User: The target is an AsnC/Lrp ligand binding domain-containing transcription regulator from Rickettsia.

Target sequence, possibly a single domain: MKKKENEQIYKTAFQGLSYIVIRFKKIDFDIILPFIKKFINLDKSCVHIYTDSFLVNIAIMIPELREKVIPFLKKTKSPYLKEIQALNH

Starting nanobody, numbered sequentially: QVQLVESGGGLVQPGGSLRLSCAASGFTSDIYQSAWFRQAPGKEREGVSWLFRGDGVTTYVDSVKDRFTISRHNANNTVYLQMNMLKPEDTAIYYCAATESDGFFFFARGYDYWGQGTQVTVSS

Here is the predicted structure of the unmutated complex.
Amino acid sequence: MKKKENEQIYKTAFQGLSYIVIRFKKIDFDIILPFIKKFINLDKSCVHIYTDSFLVNIAIMIPELREKVIPFLKKTKSPYLKEIQALNH
Amino acid sequence: QVQLVESGGGLVQPGGSLRLSCAASGFTSDIYQSAWFRQAPGKEREGVSWLFRGDGVTTYVDSVKDRFTISRHNANNTVYLQMNMLKPEDTAIYYCAATESDGFFFFARGYDYWGQGTQVTVSS
């Protein structure tokens, strides 16, 4: 399997998870937490970007998880961190 | 070349309704994300409503939920924002925005294409 095809699989998986978060406005954070921790430290541009995008979508759509997600957005140095922090007020 | 043209703004009394239209042309795909943003005087531009992908996943900022409805009419490639129960705080310039990217973008910098804006004024 080529590296580019693996990146497309990860992109598709994270976009599917984002769709679920946006559509249903909930997710079991305890179940996804090991997944987030595994991928947040990968030094691959597409995996890192899609992990960050998924975390941003959680922070927007599920306010009760926002404070739990913010430390991960700081770790990814998310370009959306300031906008997410502004949503707290 | 992608173009977005808004129409339907105007002056309306509190409690009234308006329907904004955003006619789109020049997209290379049927699949694009649309959104409405607004900017009140002295405030930053804020997202109001999002229509993700052509299959109709929608969401709204809390202040307009249950009053505003975003929809797309594919036959004429037009996105609408139906605004009911309008309040003075809804007064703003409303901007149609779109992107061909397949992500889920909520903030203005995720959108590549913008209309020129249409004024909505809610006043007694």

Advisor: All structures and binding outcomes here are predictions, with no measured affinities behind them.

User: The first mutant swaps D to Y at position 102, in the binder's CDR3. The aspartate forms a salt bridge with the target's K11 and hydrogen bonds with its Q15. What happens?

Advisor: Predicted binding stays about the same, so the starting design remains the baseline. The tyrosine rests against K11, and the salt bridge and hydrogen bonds disappear. Those polar links may contribute little, or the new packing may offset their loss.

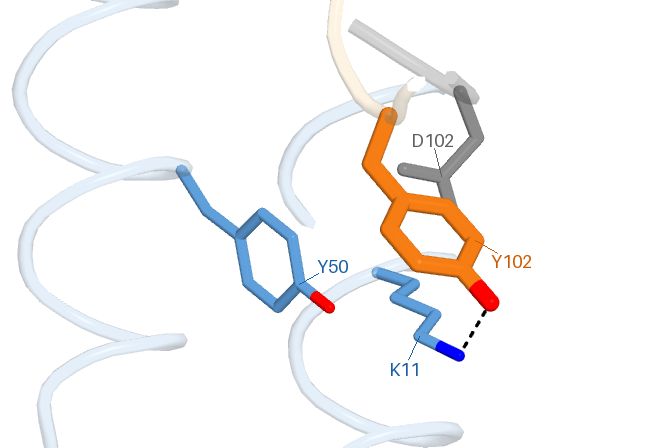
D to Y at position 102 near target K11 and Y50, with the old binder overlaid on the new pose, the old side chain gray, the new one orange and target residues blue. Only one of the repeated predictions is pictured each time, with dashes for its possible hydrogen bonds; some don't hold up in repeat predictions, and the text doesn't count them.

User: What about F to G at position 105, where the CDR3 phenylalanine only grazes the target's Y80?

Advisor: No real change in binding is predicted, and the baseline stands. Glycine makes no lasting contact, and the binder's D102 loses a hydrogen bond to target Q15. The ring apparently adds little to the interface.

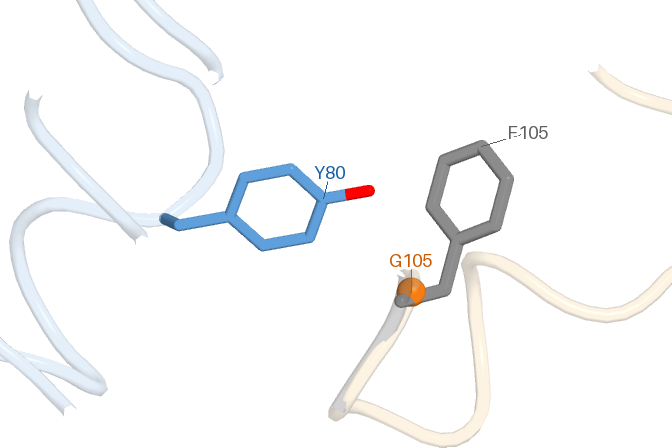
F to G at position 105, with target Y80.

User: Next is R to F at position 109. This CDR3 arginine hydrogen-bonds to the backbone of target P79, lies against Y80 and forms a salt bridge with E83.

Advisor: That swap is predicted to weaken binding and is dropped. The mutant has no reliable modelled pose, so its contacts are unknown. Phenylalanine offers neither charge nor side-chain hydrogen bonds, and may be a poor match for this partly polar patch.

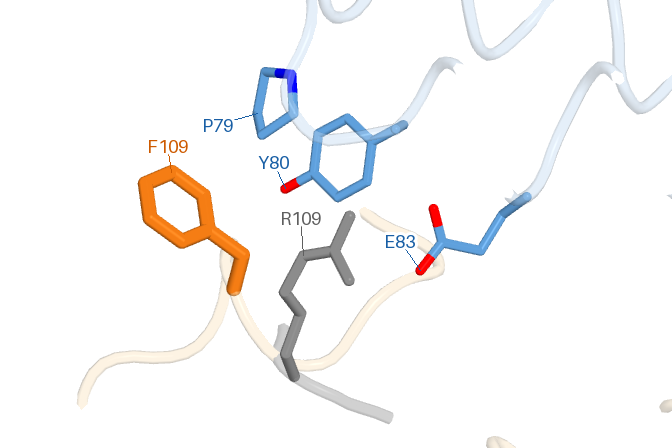
R to F at position 109, with target P79, Y80 and E83.

User: In CDR2, the binder's F52 leans on the target's I22. How does F to K at position 52 fare?

Advisor: Weaker binding is predicted, so phenylalanine stays. With the lysine mutant's placement uncertain, any explanation is tentative. A charged group beside a hydrophobic isoleucine could be costly, and the ring may also support the neighboring binder loops.

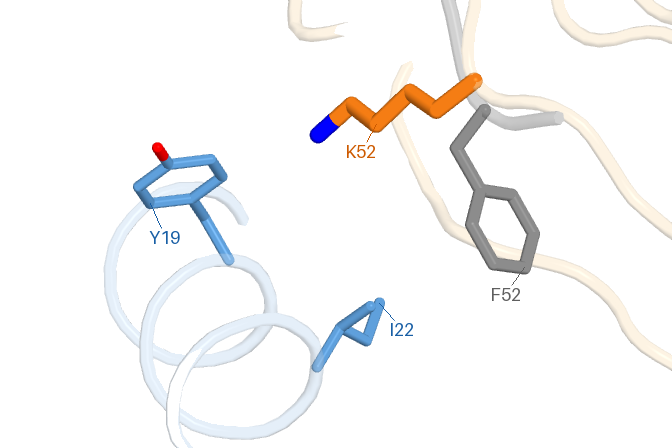
F to K at position 52, with target Y19 and I22.

User: And F to I at position 107? That CDR3 ring nestles among the target's I60, Y80, E83 and I84.

Advisor: Isoleucine is predicted to weaken binding and is not kept. Here too, no trustworthy pose emerges. Both residues are hydrophobic, so shape probably matters: a shorter, branched side chain may fail to fill the space a flat ring occupies.

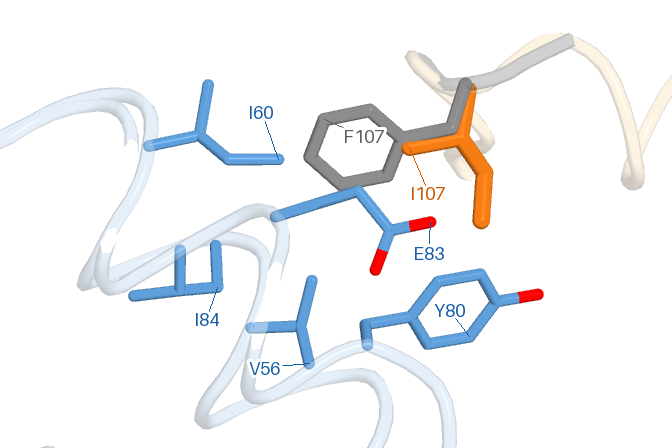
D102's loop neighbor F107 swapped to I, with the mutant overlaid on the earlier pose beside target V56, I60, Y80, E83 and I84.

User: Suppose the swap is D to S at position 102, again replacing the aspartate that engages target K11 and Q15.

Advisor: Binding is expected to be essentially unchanged, leaving the baseline as it is. Serine keeps the hydrogen bonds to Q15 but has no salt bridge. Since tyrosine is also tolerated, the charge pairing with K11 looks dispensable.

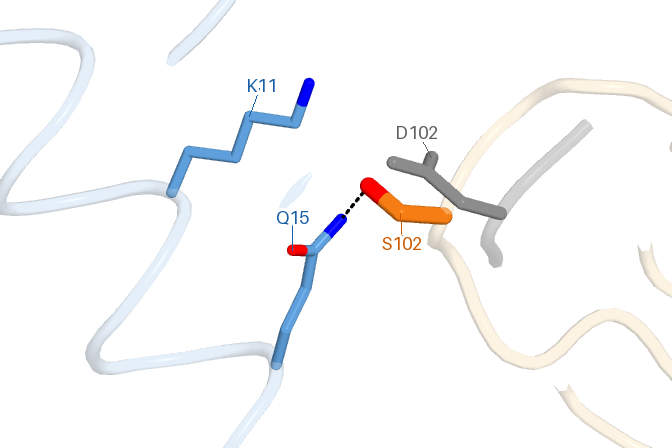
D to S at position 102, with target K11 and Q15.

User: What does R to N at position 109 do? The arginine's partners are target P79, Y80 and E83.

Advisor: It leaves predicted binding about level and is not carried forward. Asparagine still touches Y80 but loses the links to P79 and E83. Elsewhere, the binder's D55 gains packing and a hydrogen bond with target Y19, which may compensate. Set beside phenylalanine, this suggests that polarity matters more here than the salt bridge itself.

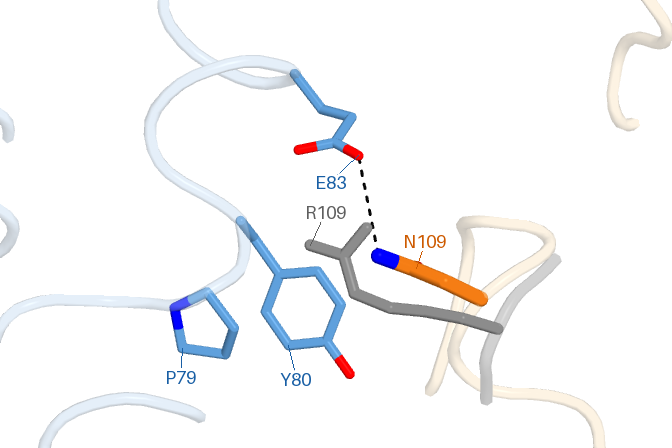
R to N at position 109, with target P79, Y80 and E83.

User: Now take F to K at position 105, replacing the ring that just brushes target Y80.

Advisor: This mutant is predicted to strengthen binding and becomes the baseline. The contacts do not explain why: lysine hardly reaches Y80 either, and the binder's D102 loses its hydrogen bonds to target Q15. Because glycine brings no gain, removing the ring seems insufficient. A long, positively charged side chain may suit this peripheral spot.

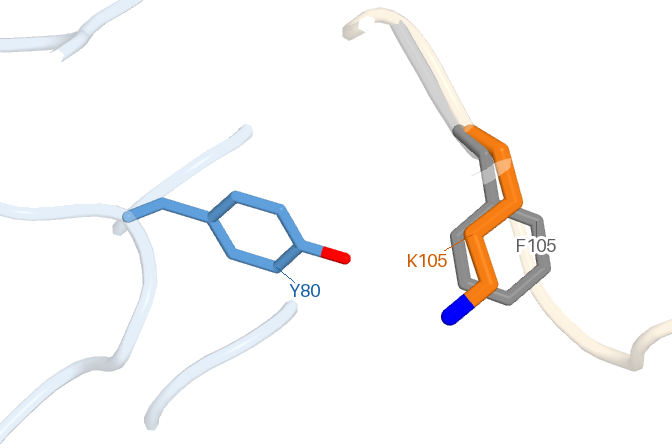
F to K at position 105, with target Y80.

User: With K105 in place, what about D to W at position 55? This CDR2 aspartate sits against the target's Y19.

Advisor: Tryptophan is predicted to strengthen binding, and it joins K105 in the baseline. It spreads across target Q15, G16 and Y19, while the binder's V57 gains contact with target I22 and its F104 with Q15. Glycine has no side chain, so G16 probably leaves an open stretch of helix that a broad ring can cover.

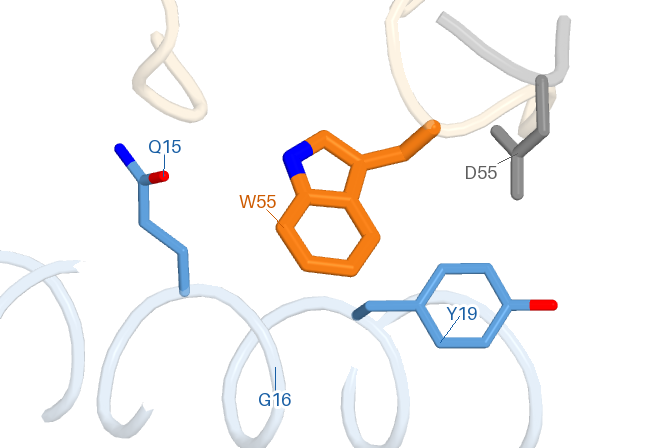
D to W at position 55, with target Q15, G16 and Y19.

User: The binder's F104, in CDR3, lies along target Q15, S18, Y19 and I22. What comes of F to Y at position 104?

Advisor: The swap is predicted to weaken binding sharply, so phenylalanine is retained. Tyrosine touches the same residues and adds a hydrogen bond to the Q15 backbone, but the binder's W55 loses contact with Q15 and its T59 with target I22. Accommodating the hydroxyl probably disturbs a snug fit, at a cost the new bond cannot repay.

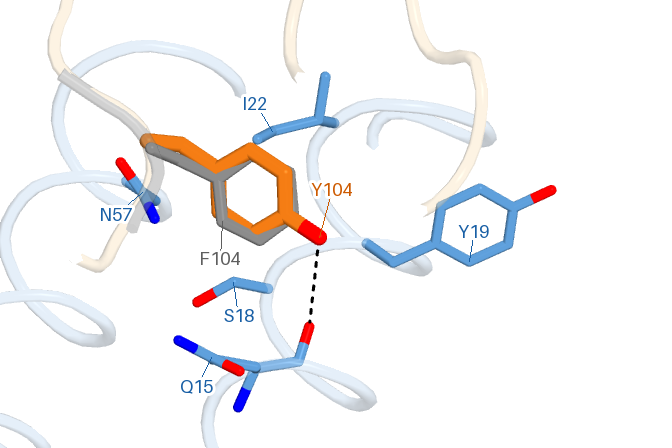
F to Y at position 104, with target Q15, S18, Y19, I22 and N57.

User: How about W to S at position 55, where tryptophan covers target Q15, G16 and Y19?

Advisor: Much weaker binding is predicted, and W55 stays. Serine has no persistent contact with the target, and the binder's V57 loses its hold on target I22. Together with the aspartate comparison, this suggests that tryptophan helps through its large surface, beyond simply removing a negative charge.

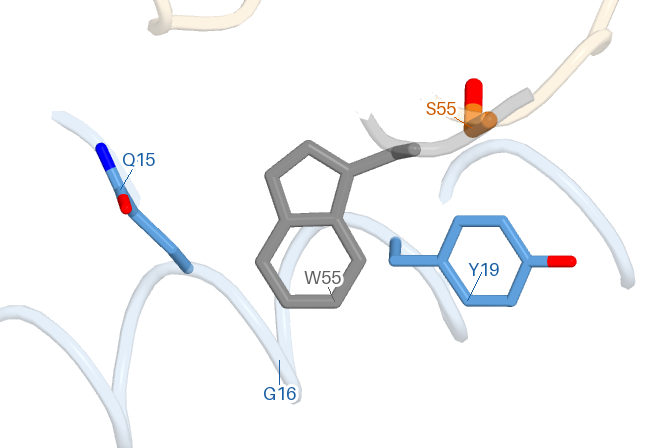
W to S at position 55, with target Q15, G16 and Y19.

User: Then comes K to R at position 105. The lysine has only a glancing contact with target Y80.

Advisor: The two are predicted to bind about equally well, so the baseline keeps lysine. Arginine likewise just skims Y80. That fits a preference for a long, positive side chain, though no specific partner accounts for it.

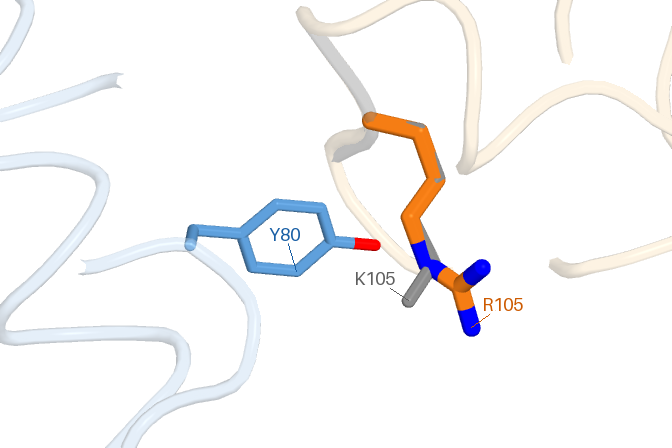
K to R at position 105, with target Y80.

User: What follows from F to S at position 106? This CDR3 ring contacts the target's I22, I60 and M61.

Advisor: Serine is predicted to weaken binding greatly and is discarded. It hydrogen-bonds with target N57 and still touches I60 and M61, but no longer reaches I22. The wider interface shifts too: binder E44, W50 and F52 pick up target A86, M61 and I22, respectively, while binder W55, V57 and F107 lose target G16, I22 and E83. The ring likely anchors a hydrophobic patch that a small polar residue cannot fill.

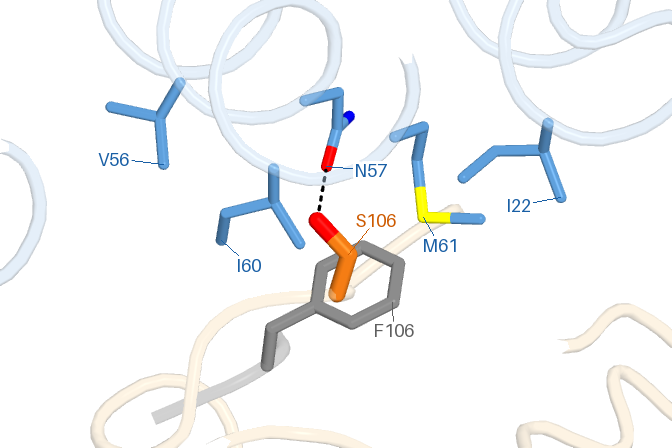
F to S at position 106, with target I22, V56, N57, I60 and M61.

User: In CDR2, the binder's V57 meets target Y19, I22 and R23. What is the effect of V to L at position 57?

Advisor: Stronger binding is predicted, and L57 enters the baseline alongside W55 and K105. Leucine touches the same residues, so no new partner explains the gain. Its extra reach may let it fit more closely against Y19, I22 and the nonpolar stem of R23.

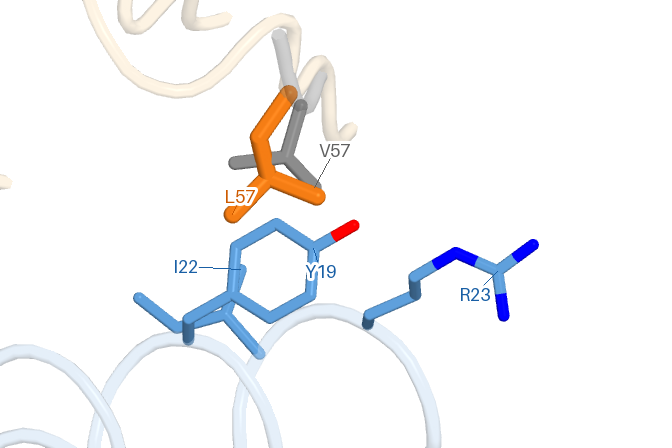
V to L at position 57, with target Y19, I22 and R23.

User: And F to Y at position 107, where the ring sits among target I60, Y80, E83 and I84?

Advisor: The added hydroxyl is predicted to weaken binding, so the baseline is unchanged. Tyrosine keeps those neighbors, although the binder's R109 no longer rests against target P79. The hydroxyl may be crowded or poorly satisfied in this largely hydrophobic site. With isoleucine also disfavored, the site seems to want both phenylalanine's shape and its nonpolar character.

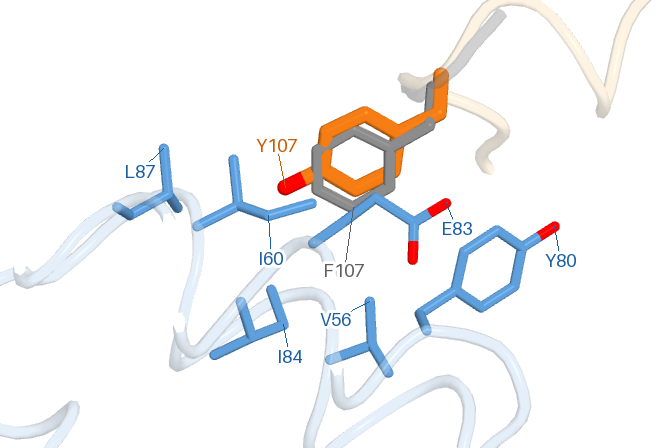
F to Y at position 107, with target V56, I60, Y80, E83, I84 and L87.

User: Consider A to K at position 108, a CDR3 residue with no consistent target contact.

Advisor: Predicted binding hardly moves, and alanine stays. The lysine does not engage the target either. A close approach between the like charges of binder K65 and target K25 disappears, without evident benefit. Extra positive charge in this loop apparently does not help at every position.

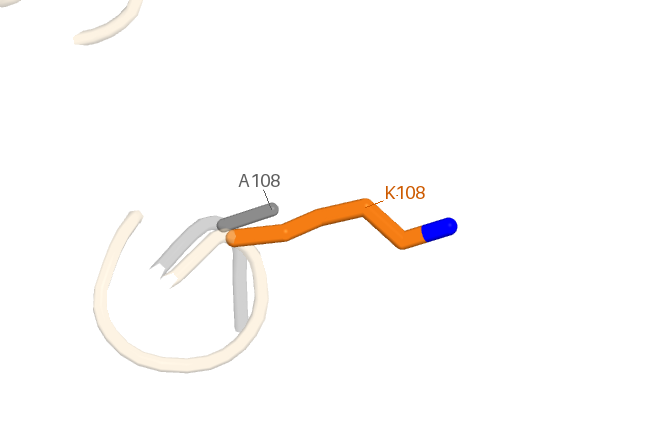
A to K at position 108, with no target residue near enough to draw.

User: What about S to T at position 34, in CDR1? The serine makes no lasting contact with the target.

Advisor: This swap is predicted to leave binding much as it is, and it is not adopted. Threonine also stays clear of the target, so its extra methyl group probably has little influence on the interface.

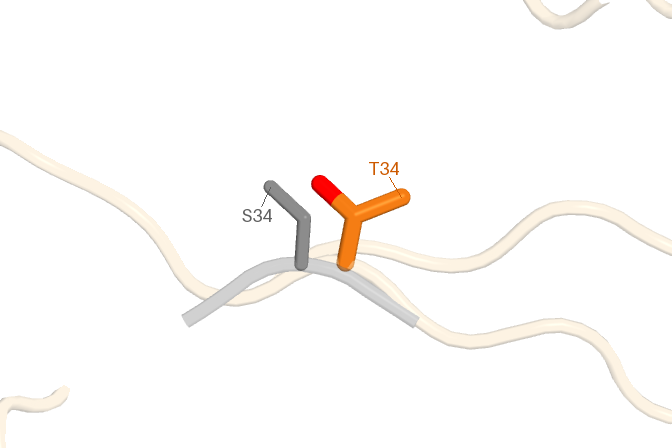
S to T at position 34, with no target residue close enough to show.

User: Which design comes out best overall?

Advisor: It combines F to K at position 105, D to W at position 55 and V to L at position 57. It is predicted to bind far more strongly than the starting nanobody, with moderate confidence in the modelled interface.

Final sequence: QVQLVESGGGLVQPGGSLRLSCAASGFTSDIYQSAWFRQAPGKEREGVSWLFRGWGLTTYVDSVKDRFTISRHNANNTVYLQMNMLKPEDTAIYYCAATESDGFKFFARGYDYWGQGTQVTVSS

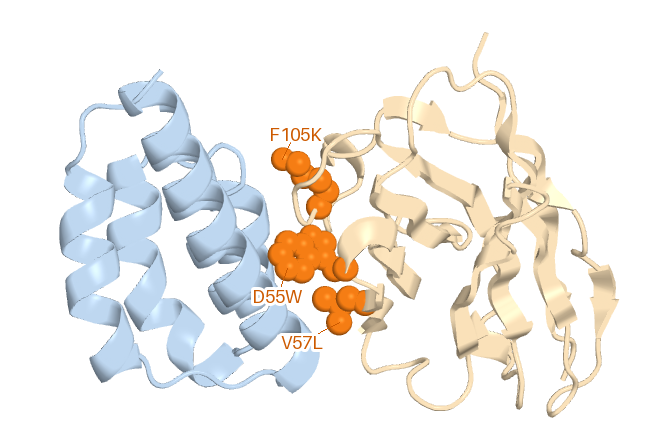
The whole final complex, with the target pale blue, the binder pale orange and side chains that differ from the start as orange spheres.

User: What does this target want from a binder?

Advisor: The predictions favor close hydrophobic packing against its helices. In the binder's CDR3, phenylalanines carry the interface: F104 along target Q15, S18, Y19 and I22, F106 against I22, I60 and M61, and F107 among I60, Y80, E83 and I84. In CDR2, they favor a broad ring at 55 over target G16, leucine at 57 beside Y19 and I22, and keeping phenylalanine rather than lysine at 52.

The polar positions are more forgiving. Binder position 105 does best with lysine or arginine, 109 accepts arginine or asparagine, and 102 can do without its salt bridge. The swaps tried at 34 and 108 make little predicted difference.

The changes to avoid are tyrosine at 104 or 107, isoleucine at 107, small polar residues at 55 or 106, and phenylalanine at 109. At 104 and 106, new hydrogen bonds do not make up for disturbed packing in these predictions.